# A nanobody against an acidobacterial DUF1844 protein

The target is a DUF1844 domain-containing protein from an Acidobacteriota bacterium; the chain shown may be a single domain of it. The binder is a nanobody (VHH) of 115 residues.

Target sequence: MADQPQITFTLFVLSLAASAEIHLGSLPPPGSDKPQPPNLKAASHLIEVLAMLKDKTSGNLDEDEERRVDSVLYDLRLRFVEASGGEKRVVEP

Starting nanobody: QVQLQESGGGLVQAGGSLRLSCAASGSISDSSRTTWYRQAPGKQREWVATMSSFGGLGYASSVEGRFTLSRDNAKNTVYLQMNSLKPEDTAVYYCNLEDPEYSYWGQGTQVTVSS

In silico complex, binder last:
Amino acid sequence: MADQPQITFTLFVLSLAASAEIHLGSLPPPGSDKPQPPNLKAASHLIEVLAMLKDKTSGNLDEDEERRVDSVLYDLRLRFVEASGGEKRVVEP
Amino acid sequence: QVQLQESGGGLVQAGGSLRLSCAASGSISDSSRTTWYRQAPGKQREWVATMSSFGGLGYASSVEGRFTLSRDNAKNTVYLQMNSLKPEDTAVYYCNLEDPEYSYWGQGTQVTVSS
Repeated sequence: MADQPQITFTLFVLSLAASAEIHLGSLPPPGSDKPQPPNLKAASHLIEVLAMLKDKTSGNLDEDEERRVDSVLYDLRLRFVEASGGEKRVVEP
Repeated sequence: QVQLQESGGGLVQAGGSLRLSCAASGSISDSSRTTWYRQAPGKQREWVATMSSFGGLGYASSVEGRFTLSRDNAKNTVYLQMNSLKPEDTAVYYCNLEDPEYSYWGQGTQVTVSS
């Protein structure tokens, strides 16, 4: 696997999720030392792509794949609202 | 509420290894992500590594290939394995856990790498 990784549905979903998190400002781009400002239009588009993939693969996913795409969509939509709506509450030690 | 406890810091010679732990207790969201930051004296705090709620991993370029994140869900603990340590890795390392509503911080753990 180290030299020729096999592409799976789950790996593809996770790669799209990572791209969406980068656009949401939650995860830095590869090779960067800090997150970039949110690009909500790009993040929204990737979330829509994931929703479309779930719809087009309906009935053709195993349970782990289905749970993964559902979890990813749920979390990304929450993160989108977070990125749209304002600052989090900081809890100090 | 979530409480974070960092541990595993200490003094180590250059080329050595340490494993930091960020143990979380309390009501931990499945949508949380964990980030390590570090701050050396007189410098701004810098991002080191992030584990997303999906298990996606990101590393700062200065540590990529040397540091590795992992997680033990049964213990609600995220680990930062630090190999091939250099004097420039000397810093207080902070764990941050974020969910959609809250950003939680630990007290930090000192890492000192002697040349």

Residues are numbered sequentially along each chain, not by an antibody scheme. The target's site combines helical surfaces (within Leu14 to Glu21 and Arg68 to Glu82), a loop from Ser26 to Pro35, and a short strand from Arg89 to Val91 with its flanking loops.

All structures and binding outcomes here are computed predictions, not laboratory measurements. Each mutant is built on the running best and compared with it, beginning with the starting nanobody, which has no reliably predicted position on the target.

## Asp99Glu + Ser103Phe

Asp99Glu + Ser103Phe, placed in the starting nanobody, shifts predicted binding unfavorably. These CDR3 mutations lengthen an acid and replace a small hydroxyl with an aromatic ring. Neither design docks convincingly, so contacts cannot explain the decline. Both mutations are dropped.

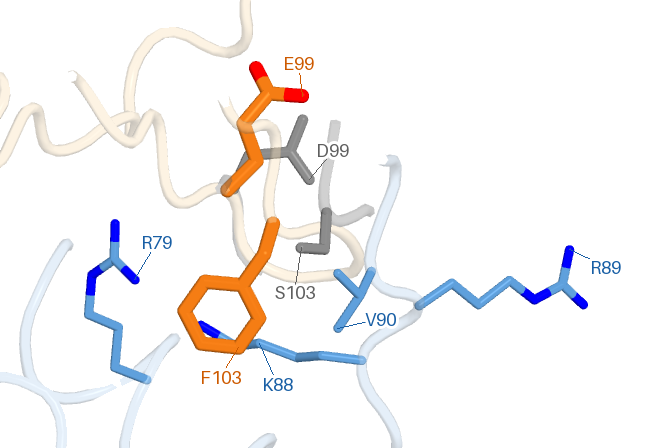
Asp99Glu + Ser103Phe near target Arg79, Lys88, Arg89 and Val90, with old side chains gray, new ones orange and target residues blue. Only one of the repeated predictions is pictured each time, with dashes for its possible hydrogen bonds; the discussion ignores those that don't recur across predictions.

## Tyr102Ile

With Tyr102Ile, the binder is predicted to perform like the running best. Exchanging this CDR3 ring for a branched aliphatic side chain leaves the binding mode unresolved, and the starting sequence stays.

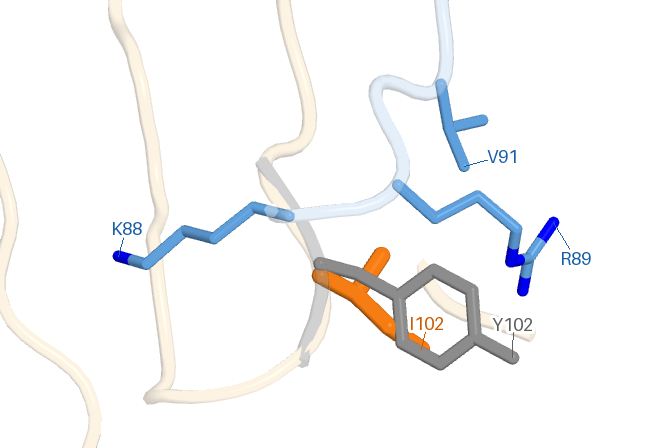
Tyr102Ile with target Lys88, Arg89 and Val91.

## Phe54Tyr

Phe54Tyr raises predicted affinity. A defined complex now appears, in which this CDR2 residue packs against the target's Leu14, Ala17, Ser71, Val72 and Asp75 and hydrogen-bonds to Glu21. The only chemical addition is a hydroxyl, which plausibly fixes the ring's orientation by giving it a polar partner beside a largely nonpolar patch. This mutant becomes the running best.

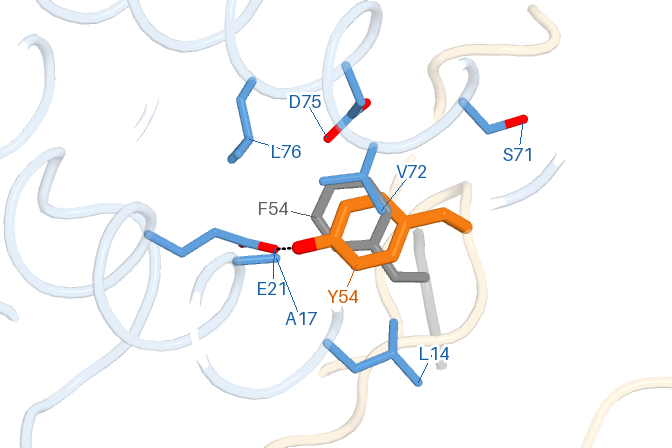
Phe54Tyr among target Leu14, Ala17, Glu21, Ser71, Val72, Asp75 and Leu76.

## Tyr102Ile in the Tyr54 background

Introduced into this binder, Tyr102Ile has no appreciable effect on predicted binding. The tyrosine rests on the target's Arg89, whereas isoleucine only grazes Lys88, Arg89 and Val91. Binder Pro100 gains packing on target Glu82, and binder Ser103 on target Lys88, perhaps offsetting the looser fit. Tyr102 stays.

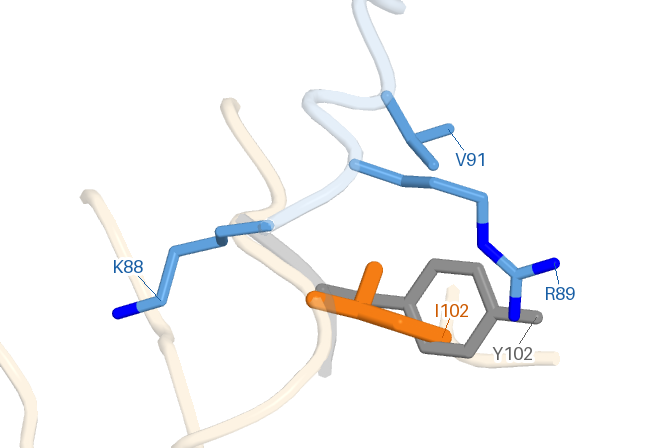
Tyr102Ile beside target Lys88, Arg89 and Val91.

## Gly56Val + Glu101Tyr

Where Gly56Val + Glu101Tyr is made, predicted affinity climbs. Gly56 in CDR2 has no stable contact, but valine reaches the target's Leu14 and Ala18, extending the nonpolar patch used by binder Tyr54. In CDR3, residue 101 keeps its backbone hydrogen bonding to target Arg89. Binder Glu98 gains packing on target Lys88, while binder Ser53 loses a hydrogen bond to target Asp75.

Added hydrophobic burial could account for the gain, as could removing an acid near the target's Glu82; the pair does not separate them. Both are carried forward.

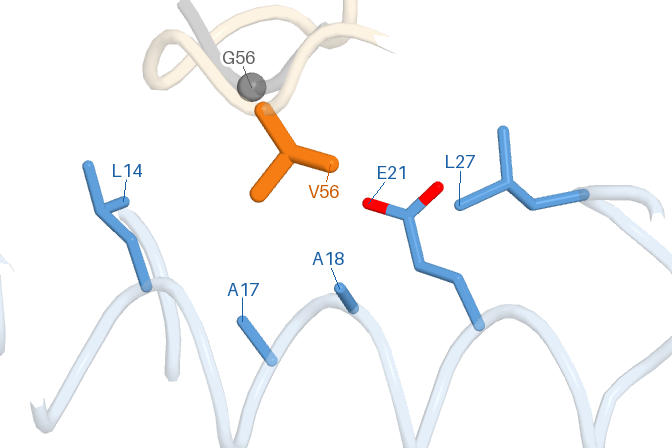
Gly56Val with target Leu14, Ala17, Ala18, Glu21 and Leu27.

## Tyr102Ile in the Val56 + Tyr101 background

The binder bearing Tyr102Ile is predicted to hold the target better than the running best. Isoleucine now packs on the target's Val91 as well as Arg89. Binder Pro100 settles against target Arg79, and binder Tyr101 against target Glu82 and Gly86.

A mutation that was neutral twice thus helps with different neighbors, possibly because the smaller, strand-favoring side chain lets this version of CDR3 lie closer to the target. Ile102 is kept.

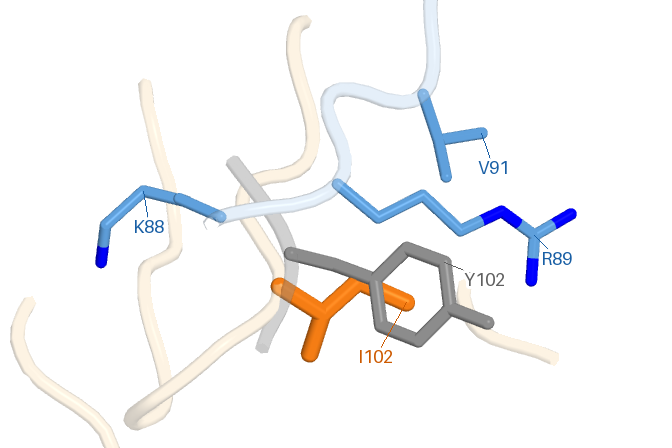
Tyr102Ile alongside target Lys88, Arg89 and Val91.

## Thr50Met + Leu57Thr

Thr50Met + Leu57Thr, placed in the running best, shifts predicted binding favorably. Both lie in CDR2. Thr50 touches the target's Leu27, and the longer methionine covers Ser26 too. Leu57 has no lasting contact, and threonine there merely brushes target Leu27.

The framework also shifts against this target loop: binder Trp47 leaves Asp33 for Leu27 and Pro35, and binder Ala60 meets Asp33. Better nonpolar packing here may outweigh the contacts that binder Tyr54 loses with target Ser71 and Glu21, although it still hydrogen-bonds to the latter. Both mutations are retained.

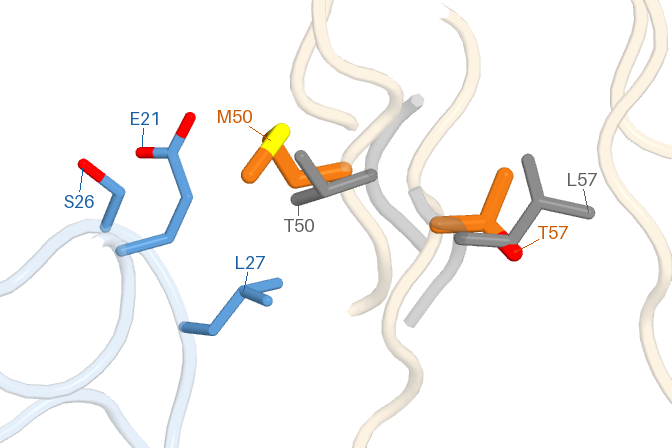
Thr50Met + Leu57Thr near target Glu21, Ser26 and Leu27.

## Asp99Trp

With Asp99Trp, the binder is predicted to underperform the running best. The CDR3 aspartate lightly touches the target's Arg79 and Glu82; tryptophan makes a backbone hydrogen bond to Lys88 but finds no packing for its ring.

Binder Pro100 and Ile102 gain packing on target Arg79 and Arg89, respectively. However, binder Ser103 loses its packing on target Lys88 and Val90, and binder Glu98 approaches the like-charged target Glu82. The bulky residue seems to rearrange the loop without paying its way, so Asp99 stays.

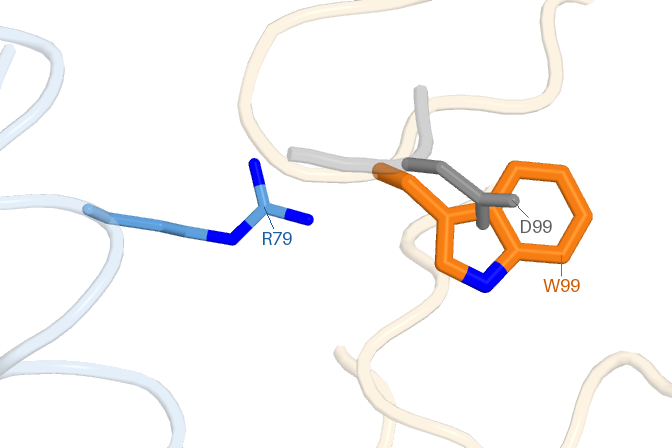
Asp99Trp beside target Arg79.

## Met50Thr

Met50Thr lowers predicted affinity. Threonine keeps the target's Leu27 but no longer reaches Ser26. Binder Trp47 retreats from target Leu27 and Pro35 to Asp33, and binder Arg33 loses its hydrogen bond to target Ser26. A new hydrogen bond from binder Ser31 to target Asp75 evidently does not compensate.

Because Thr57 remains, this reversion isolates the value of Met50, which appears to organize the packing around the target loop. Methionine is kept.

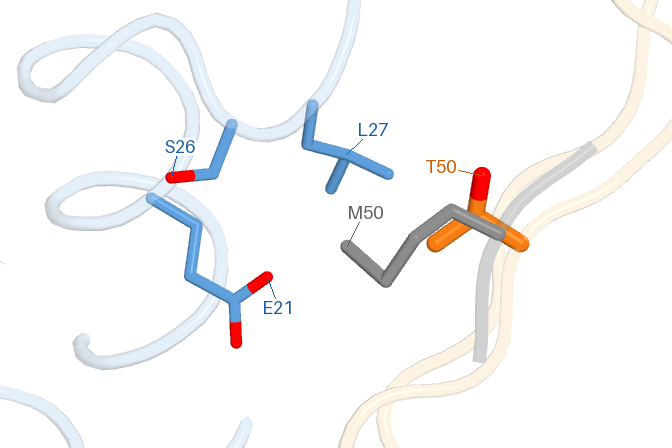
Met50Thr with target Glu21, Ser26 and Leu27.

## Ile28Val

Introduced into this binder, Ile28Val leaves predicted binding essentially unaffected. Neither side chain at this CDR1 position engages the target consistently, so losing a methylene would be expected to matter little. Ile28 stays.

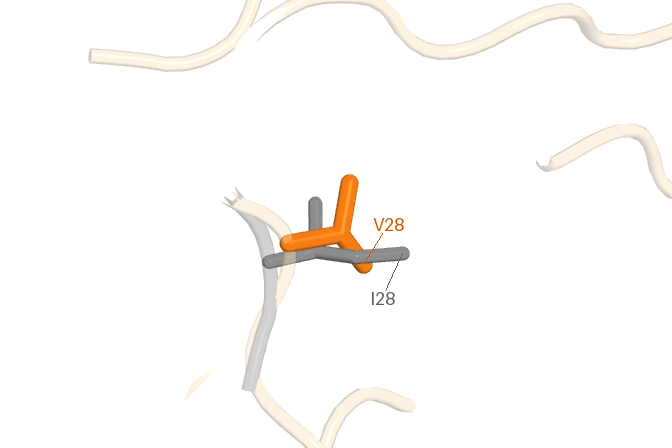
Ile28Val, with no target residue near enough to be drawn.

## Ile102Met

Where Ile102Met is made, predicted affinity is preserved. In the current complex, isoleucine only skims the target's Lys88, Arg89 and Val91, while methionine packs on Arg89. Binder Asp99 gains a backbone hydrogen bond to target Lys88, but binder Tyr101 loses its contacts with target Glu82 and Gly86, and binder Glu98 nears Glu82. The changes seem to balance, and Ile102 stays.

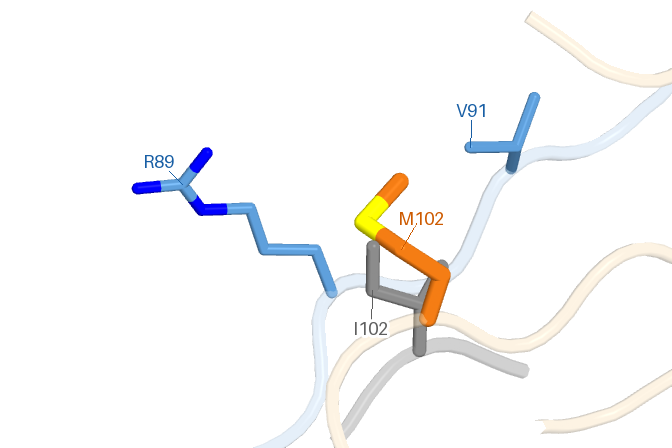
Ile102Met beside target Arg89 and Val91.

## Tyr101His + Tyr104His

The binder bearing Tyr101His + Tyr104His is predicted to bind about as well as the running best. In CDR3, His101 keeps the backbone pairing with the target's Arg89 but gives up tyrosine's contacts with Glu82 and Gly86. His104 packs on target Val91 as tyrosine does, and binder Glu98 again approaches target Glu82.

Smaller rings appear sufficient here, suggesting that the extra contacts of Tyr101 are dispensable. Neither histidine is adopted.

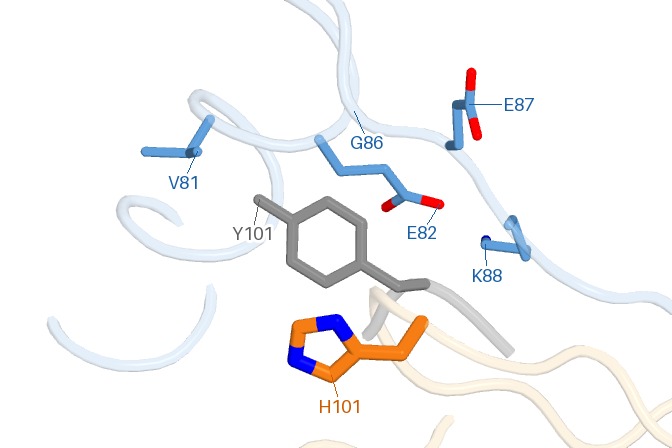
Tyr101His near target Val81, Glu82, Gly86, Glu87 and Lys88.

## Ser31Trp + Tyr54Lys

Ser31Trp + Tyr54Lys, placed in the running best, shifts predicted binding sharply for the worse. The mutant has no dependable docking position. Before the change, Ser31 in CDR1 makes a backbone hydrogen bond to the target's Arg79, and Tyr54 lies on Leu14, Ala17, Val72 and Asp75 while bonding to Glu21.

Lysine is probably a poor substitute for a ring on that patch, but tryptophan may also crowd the helix, and the two effects cannot be separated. Both are discarded.

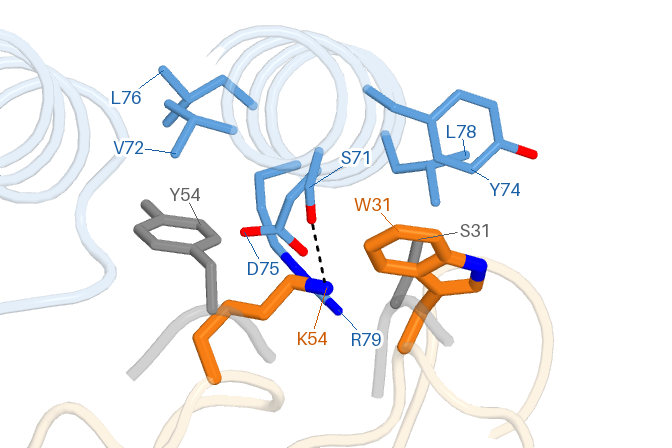
Ser31Trp + Tyr54Lys with target Ser71, Val72, Tyr74, Asp75, Leu76, Leu78 and Arg79.

## Ser52His + Tyr101Arg

With Ser52His + Tyr101Arg, the binder is predicted to fall far below the running best. Ser52 in CDR2 scarcely reaches the target's Glu21, whereas histidine hydrogen-bonds to it and packs on Asp75. Arg101 keeps the backbone pairing with target Arg89 but loses the contacts with Glu82 and Gly86, and binder Glu98 moves near Glu82.

Similar CDR3 losses are tolerated with His101, so the contacts do not explain so large a drop. Crowding at position 52 or a positive charge near target Lys88 may contribute. Neither mutation is kept.

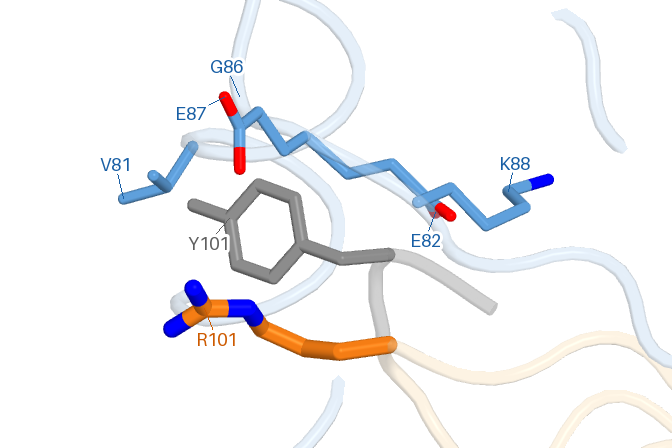
Tyr101Arg near target Val81, Glu82, Gly86, Glu87 and Lys88.

## Met50Leu + Tyr54Asn

Met50Leu + Tyr54Asn greatly lowers predicted affinity. Leucine preserves methionine's packing on the target's Ser26 and Leu27. Asparagine keeps Val72 and forms hydrogen bonds with Arg68 and Ser71, but abandons Leu14, Ala17, Asp75 and Glu21.

Elsewhere, binder Tyr101 loses target Glu82 and Gly86, and binder Glu98 nears Glu82. Binder Arg33 gains a salt bridge to target Glu82, and binder Asp99 a backbone hydrogen bond to target Lys88. Loss of the ring at 54 is the likeliest cause of the decline, though it is not tested alone. The running best stands.

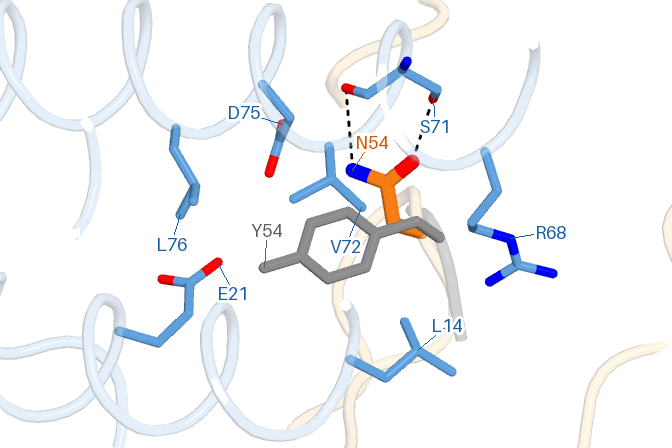
Tyr54Asn among target Leu14, Glu21, Arg68, Ser71, Val72, Asp75 and Leu76.

## Ser31Leu + Val56Leu

Introduced into this binder, Ser31Leu + Val56Leu improves predicted binding. Leu31 retains the backbone hydrogen bond to the target's Arg79 and adds packing on Tyr74 and Asp75. Leu56 keeps target Ala18 but loses Leu14, while binder Ile102 packs more firmly on target Arg89 and Val91.

The helical surface newly covered by Leu31 is a plausible source of the gain, although neither leucine is isolated. Both are carried forward.

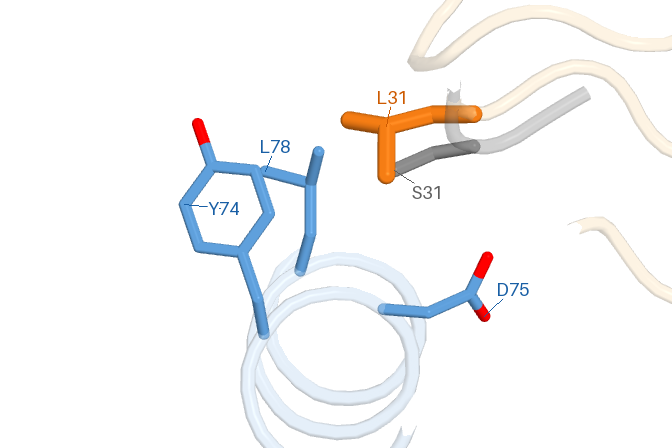
Ser31Leu beside target Tyr74, Asp75 and Leu78.

## Leu56Phe + Tyr101Glu

Where Leu56Phe + Tyr101Glu is made, predicted affinity slips. Phenylalanine broadens the contact from the target's Ala18 to include Leu14 and Leu27. Glu101 retains the backbone pairing with target Arg89 but loses Glu82 and Gly86, and binder Ile102 loses target Val91.

The surrounding charges rearrange. Binder Glu98 forms a salt bridge with target Arg79 but nears Glu82, binder Arg33 moves away from target Lys88, and binder Asp99 makes a backbone hydrogen bond to that lysine. An acid at 101 may be unwelcome near target Glu82, or phenylalanine may fit poorly despite its reach. Both are dropped.

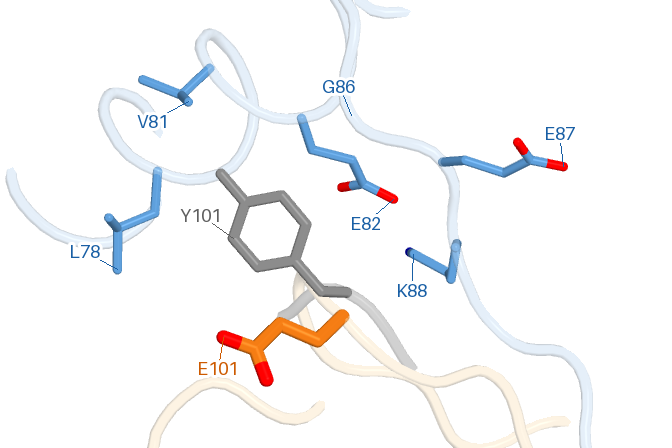
Tyr101Glu near target Leu78, Val81, Glu82, Gly86, Glu87 and Lys88.

## The final design

The best design overall carries Ser31Leu + Thr50Met + Phe54Tyr + Gly56Leu + Leu57Thr + Glu101Tyr + Tyr102Ile. It is predicted to bind far better than the starting nanobody, with a confidently modelled interface.

Final nanobody: QVQLQESGGGLVQAGGSLRLSCAASGSISDLSRTTWYRQAPGKQREWVAMMSSYGLTGYASSVEGRFTLSRDNAKNTVYLQMNSLKPEDTAVYYCNLEDPYISYWGQGTQVTVSS

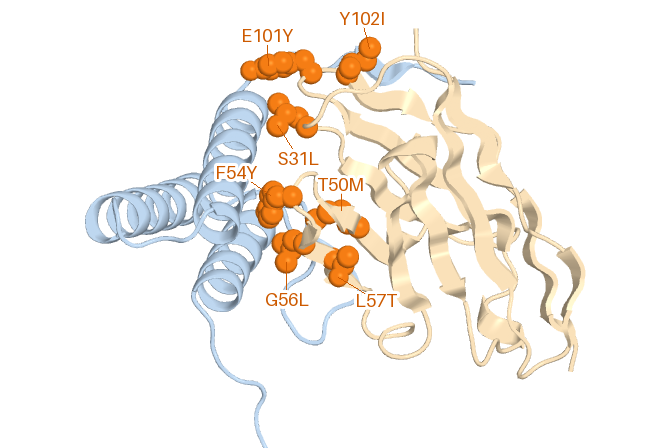
The final complex, with the target pale blue, the binder pale orange and side chains that differ from the start as orange spheres.

## What this target wants

On the helices, the predictions favor tyrosine at binder position 54, covering the target's Leu14, Ala17 and Val72 while hydrogen-bonding to Glu21. Medium-sized aliphatic residues flank it, at binder position 56 against target Ala18 and at 31 against target Tyr74 and Asp75. Binder Arg33 and Ser53 add polar links to target Glu21 and Asp75, respectively.

At the target loop around Leu27, they favor the long, nonpolar methionine over threonine at binder position 50, supported by framework Trp47. Along the target strand from Arg89 to Val91, the binder pairs its backbone through residues 101, 103 and 105. An uncharged ring suits binder position 101, and isoleucine or methionine suits 102 once its neighbors are in place.

The predictions argue against tryptophan at binder position 99. They also caution against losing the ring at 54, placing a charge at 101, or adding large rings at 31, 52, 56 or 103, though these changes appear only in paired mutations. Throughout, they favor nonpolar fit with intact backbone pairing, and an extra hydrogen bond or salt bridge is no guarantee of improvement.